Student: The target is a Cd(II)/Pb(II)-responsive transcriptional regulator from Streptomyces.

Target sequence: MDLSIGEVARRSGLSVHALRFYEREGLFANPVRRLSNGRRVYHEADVEWLAVCTKLRSSGMPLPVIRQYVELARQGPGNEHERLELLRRHERQVEAQIQELRETLEVMRYKVRIYEEHIARGEADRLWNPSSRSRPEPETSRDTP

Starting binder: QFDFDPRTNNPEDIALLEALAPILGPIGAQRLAFDIAIIRYPEDTPLTPGDREEIEEERRIRQ

Tutor: Every structure and binding outcome here is computed, and none is measured.

Student: Binder D3 grazes target P62, I27 touches V94 and Q97, and E54 forms salt bridges with R20 and R40. Would D3G/I27F/E54K beat the starting design?

Tutor: Probably not; it is predicted to fall far short, with no reliable placement on the target. Lysine facing two arginines plausibly turns attraction into repulsion, though any of the substitutions could contribute. The start remains the incumbent.

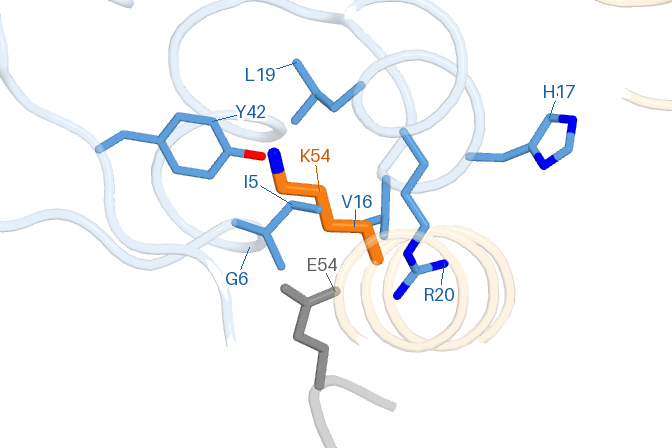
E54K on the incumbent's pose near target R20, with the old side chain gray, the new orange and target residues blue. Each close-up shows one of several predicted models, with close polar atoms joined by dashes; the discussion ignores those that don't recur across predictions.

Student: Binder A37 rests against target F21, I55 brushes R20, and E58 brushes I5 and G6. How would you describe the impact of A37I/I55W/E58M?

Tutor: Strongly negative, most likely, and the binding geometry is uncertain. Isoleucine may crowd F21, or tryptophan may be too big for its spot.

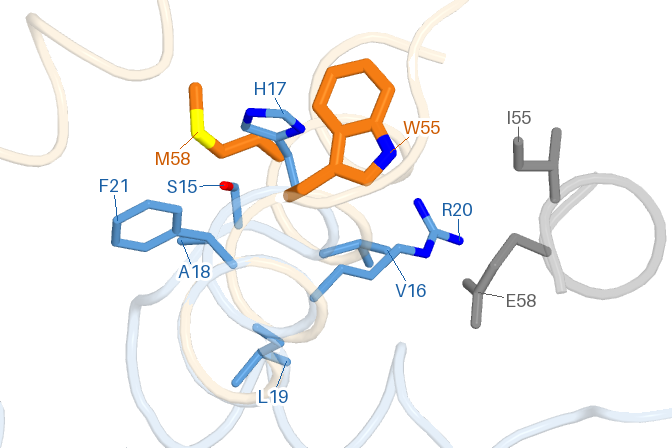
E58M/I55W overlaid on the incumbent's pose near target V16, H17 and R20.

Student: Binder R7 pairs with target E25 but lies near R67, E53 touches R39, and E58 makes only glancing contact. With R7E/E53R/E58F, do we lose affinity?

Tutor: Yes, predicted affinity falls steeply, leaving no trustworthy pose. Both charge reversals could put like charges together, at target E25 and R39.

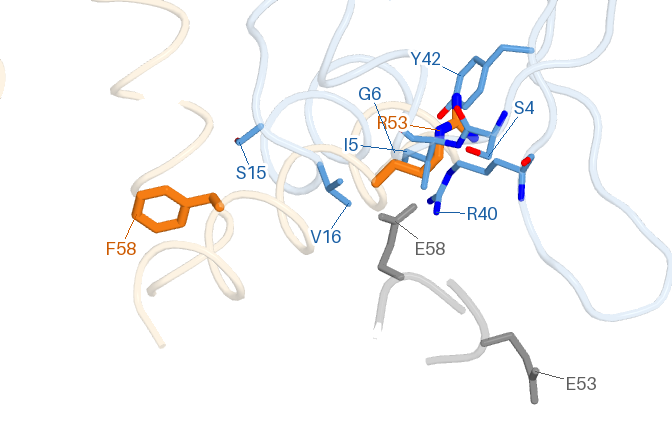
E58F/E53R overlaid on the incumbent's pose near target I5, V16 and R40.

Student: Binder T48 skims target R34. What does A37I/T48Q/E58H do, given A37's contact with F21 and E58's light one with I5 and G6?

Tutor: It greatly weakens modelled binding, and no convincing complex emerges. A37I recurs, but so does replacement of binder E58, so neither is isolated.

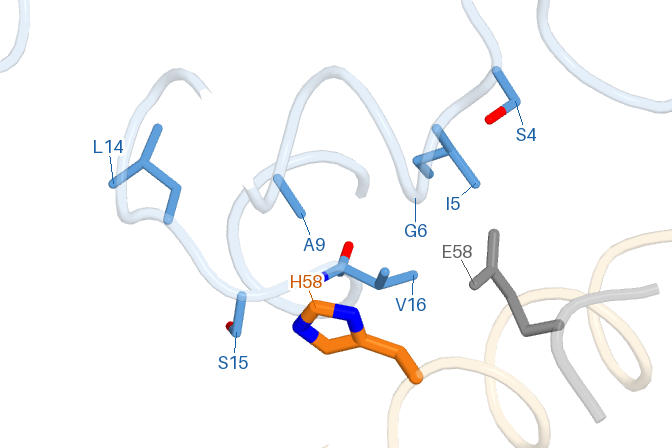
E58H overlaid on the incumbent's pose near target I5, G6 and V16.

Student: Binder I38 lies against target A18 and F21, with a backbone hydrogen bond to H17. A37 also meets F21, and E53 meets R39. Following A37E/I38S/E53H, how does binding compare?

Tutor: It is predicted to be far worse, with the placement unresolved. Polar side chains probably suit the face of target F21 poorly.

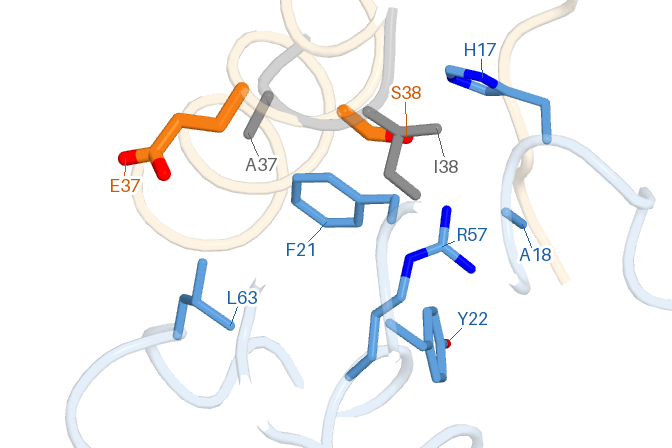
I38S/A37E beside target H17, A18 and F21.

Student: Binder Q30 touches target G60 and P62, F34 nestles among Y22, R57, L63 and I66, and E57 pairs with R39. Would Q30E/F34W/E57D beat the incumbent?

Tutor: Probably not; it is predicted to fall plainly short, without a dependable pose. Tryptophan may overfill the pocket, although the added charge or shortened acid could also matter.

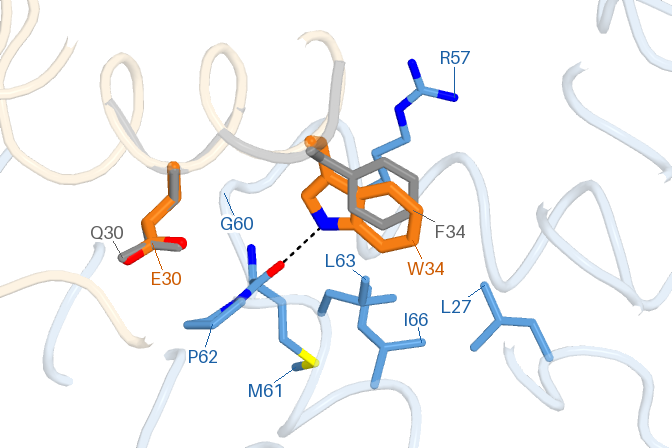
F34W/Q30E near target R57, P62, L63 and I66.

Student: Binder R7 forms a salt bridge with target E25, D35 with R57, and D51 with R20 and R40. What is the impact of R7H/D35S/D51L?

Tutor: Very negative, most likely, and the docking is uncertain. Giving up several complementary charges together could explain that.

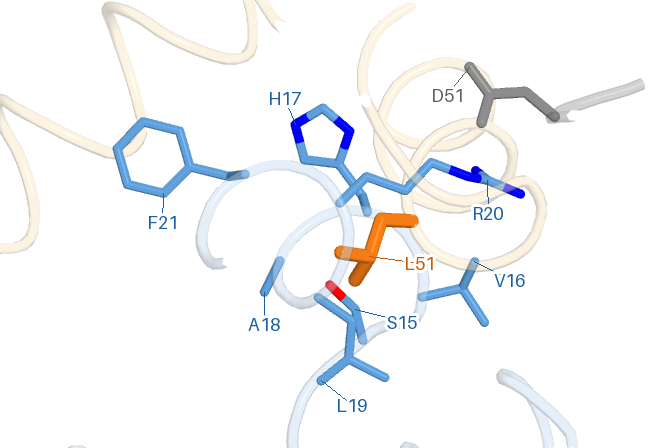
D51L overlaid on the incumbent's pose near target H17 and R20.

Student: R7Q/F34Y/E58Q alters the binder's bridge to target E25, its ring beside L63 and I66, and its slight contact with I5. Do we lose affinity?

Tutor: Yes, computed affinity drops sharply, and no pose is credible. Tyrosine's hydroxyl may be costly to bury, but two charges vanish as well.

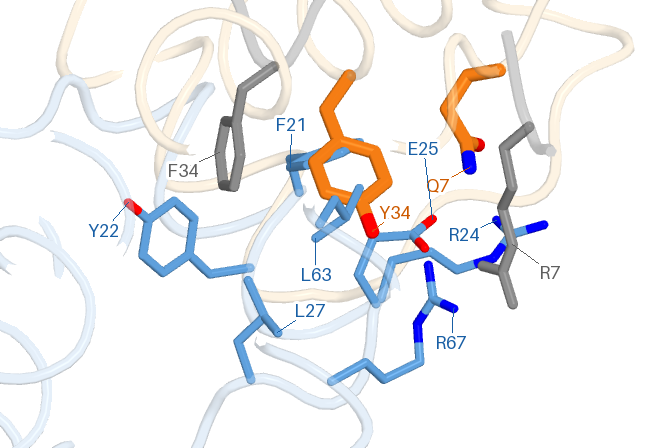
F34Y/R7Q overlaid on the incumbent's pose near target Y22, E25 and L63.

Student: Binder I27 sits against target V94 and Q97, A37 against F21, and E58 just reaches G6. What does I27W/A37T/E58N do?

Tutor: It weakens predicted binding severely, with no settled arrangement. Tryptophan and threonine both add bulk where the fit may already be snug.

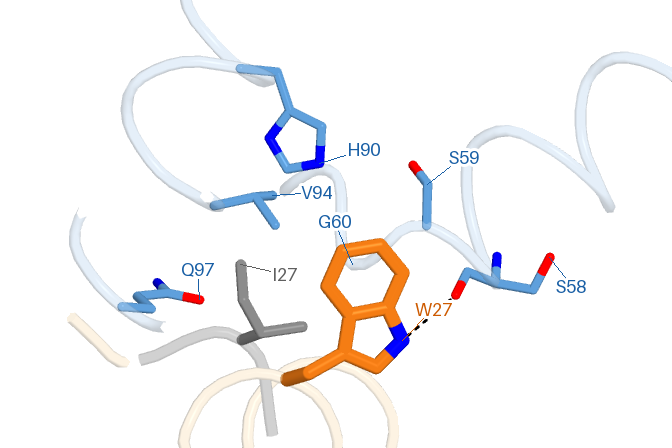
I27W near target H90, V94 and Q97.

Student: Binder I38 covers target A18 and F21, while E53 and E57 flank R39. Following I38L/E53K/E57R, how does the binder compare?

Tutor: It is expected to bind far worse, and cannot be placed reliably. Two new positive charges beside target R39 seem likelier culprits than the conservative leucine.

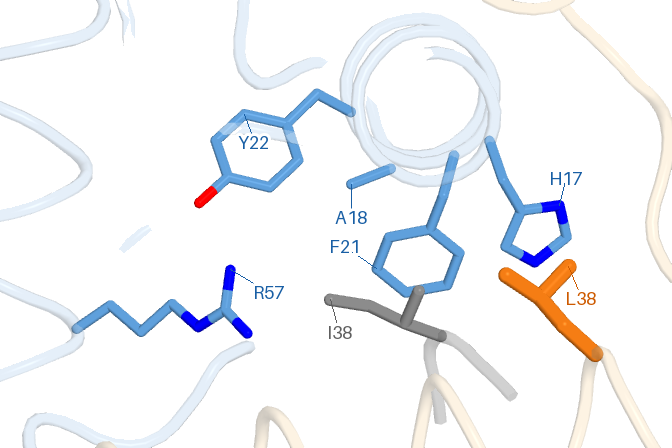
I38L overlaid on the incumbent's pose near target A18 and F21.

Student: Binder I27 contacts target V94 and Q97, Q30 contacts G60 and P62, and E58 grazes I5. Would I27V/Q30E/E58F beat the incumbent?

Tutor: Probably not; it is predicted to trail badly, with a doubtful pose. Valine may lose nonpolar contact, and target G60 and P62 offer glutamate no countercharge.

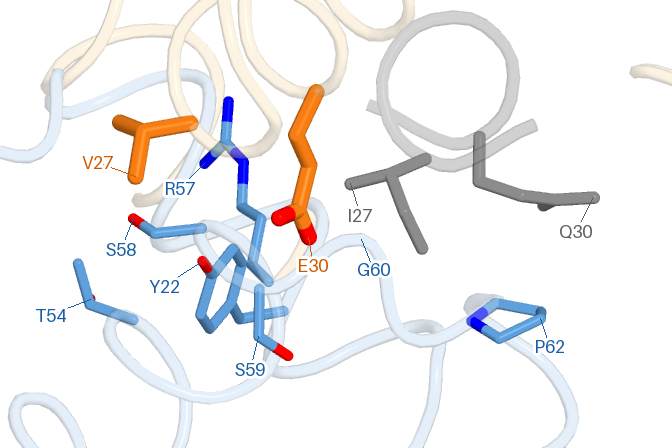
I27V/Q30E overlaid on the incumbent's pose near target S59, G60 and P62.

Student: Binder D3 skims target P62, A37 meets F21, and D51 pairs with R20 and R40. How would you describe the impact of D3V/A37W/D51W?

Tutor: Heavily negative, most likely, with no believable complex. One tryptophan may crowd target F21, while the other removes an acid from between arginines.

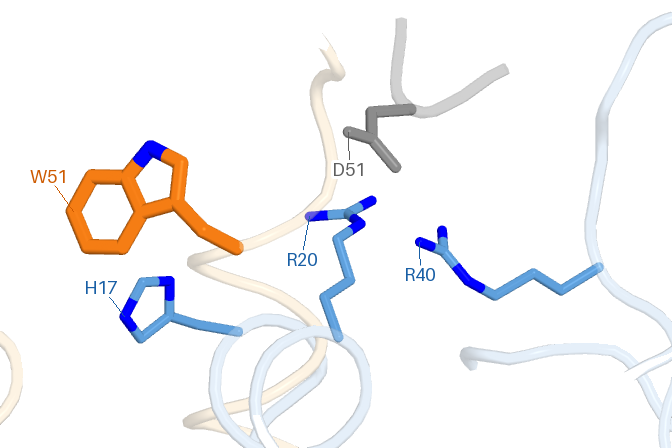
D51W overlaid on the incumbent's pose near target H17, R20 and R40.

Student: Binder T8 and I61 make no lasting target contact, while E54 touches I5 and R39 and bridges R20 and R40. With T8V/E54D/I61F, do we lose affinity?

Tutor: No, we are predicted to gain it, and this variant becomes the incumbent. Binder D54 touches target S4 and forms a salt bridge with R39, while V8 and F61 still lack steady contacts. Binder E43 gains a hydrogen bond to target H17, and D51 loses R20. Aspartate may fit better while keeping the charge, but the contacts do not establish which substitution helps.

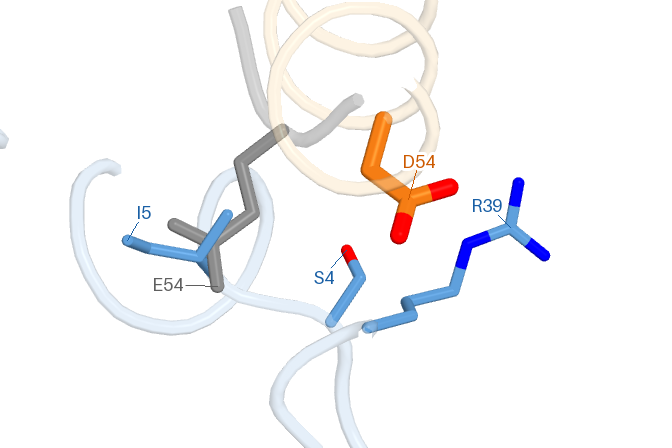
E54D near target S4, I5 and R39, with the previous binder overlaid on the new pose.

Student: In this incumbent, binder G28 has no steady target contact, P42 grazes R24, and I55 touches I5 and V16. What does G28A/P42A/I55F do?

Tutor: It strengthens predicted binding, so these substitutions also carry forward. The pose shifts: binder F55 lies against target V16 and H17, A42 meets H17, and V8 reaches L63 and P64, though D5 loses its salt bridge with R67. Phenylalanine may cover this patch well without tryptophan's bulk. A28 still makes no steady contact but could stabilize its helix, so the credit remains unassigned.

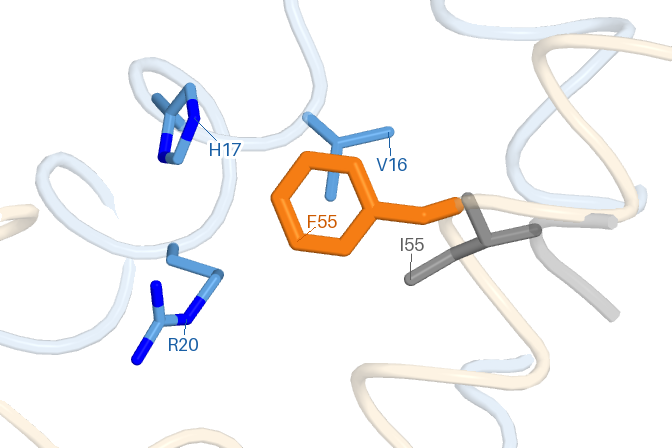
I55F near target V16, H17 and R20, with the previous binder overlaid on the new pose.

Student: Now binder I38 touches target H17, A18 and F21, and G50 skims N37, G38 and R39. E57 touches I5, hydrogen-bonds to S4 and pairs with R39. Following I38V/G50Q/E57R, how does binding compare?

Tutor: It is predicted to be worse, so the incumbent stays. Binder V38 loses target H17, and Q50 leans on R39. Binder R57 gives up the glutamate's bonds and puts positive charge near target R39. Repulsion and reduced packing probably outweigh the new contacts, including binder L47's with target V16 and H17.

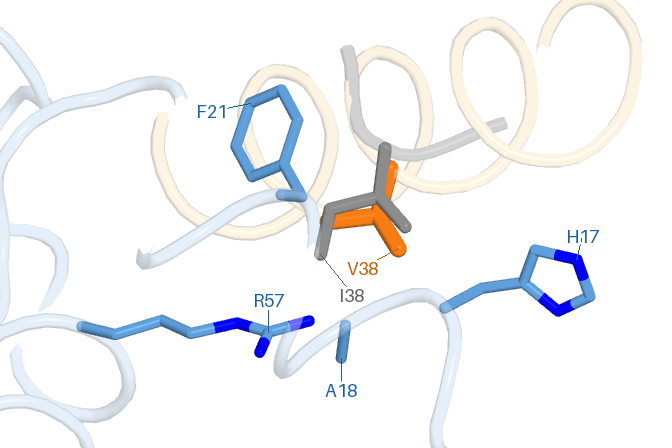
I38V beside target H17, A18 and F21.

Student: Binder D5 touches target P64, D51 again bridges R20 and R40, and E53 touches R39. Would D5G/D51A/E53P beat the incumbent?

Tutor: Probably not; it is predicted to fall far short, with no secure placement. Alanine cannot form those salt bridges, and proline may disrupt the binder's third helix.

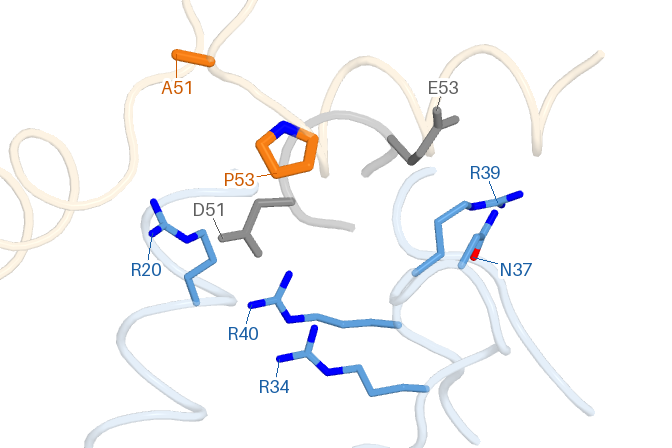
D51A/E53P overlaid on the incumbent's pose near target R20, R39 and R40.

Student: Which design comes out best overall?

Tutor: The one carrying T8V/G28A/P42A/E54D/I55F/I61F, predicted to bind far better than the start, with a confidently modelled interface in which binder F61 now reaches target G6 and E7.

Its sequence: QFDFDPRVNNPEDIALLEALAPILGPIAAQRLAFDIAIIRYAEDTPLTPGDREDFEEERRFRQ

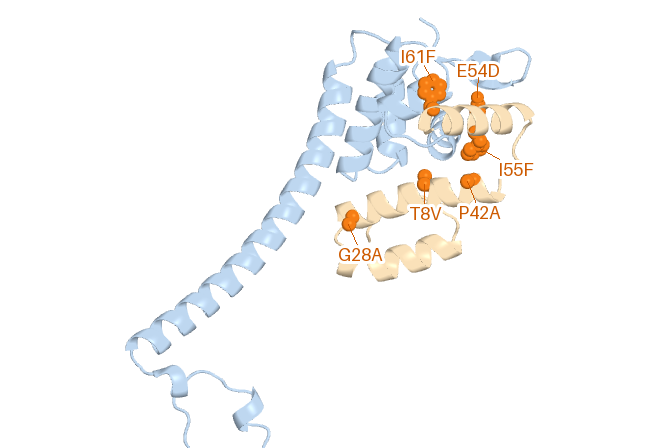
The final complex, with the target pale blue, the binder pale orange and substituted side chains as orange spheres.

Student: What does this target want from a binder?

Tutor: The predictions favor closely fitted nonpolar side chains along the binder's second helix: I27 against target V94 and Q97, F34 among F21, Y22, L63 and I66, and small A37 with I38 against F21. Neutral Q30 suits target G60 and P62, while binder F55 and A42 cover the patch around H17.

They also favor acids facing the target's arginines: binder D35 at target R57, and D51, E53, D54 and E57 around R20, R39 and R40. Designs fare worse with positive charges in that acidic cluster, bulk or polarity at binder position 37, or larger rings at 34. Replacing binder E58, which ends up against target V16, also accompanies only predicted losses. Because substitutions always come in groups, each preference remains an inference.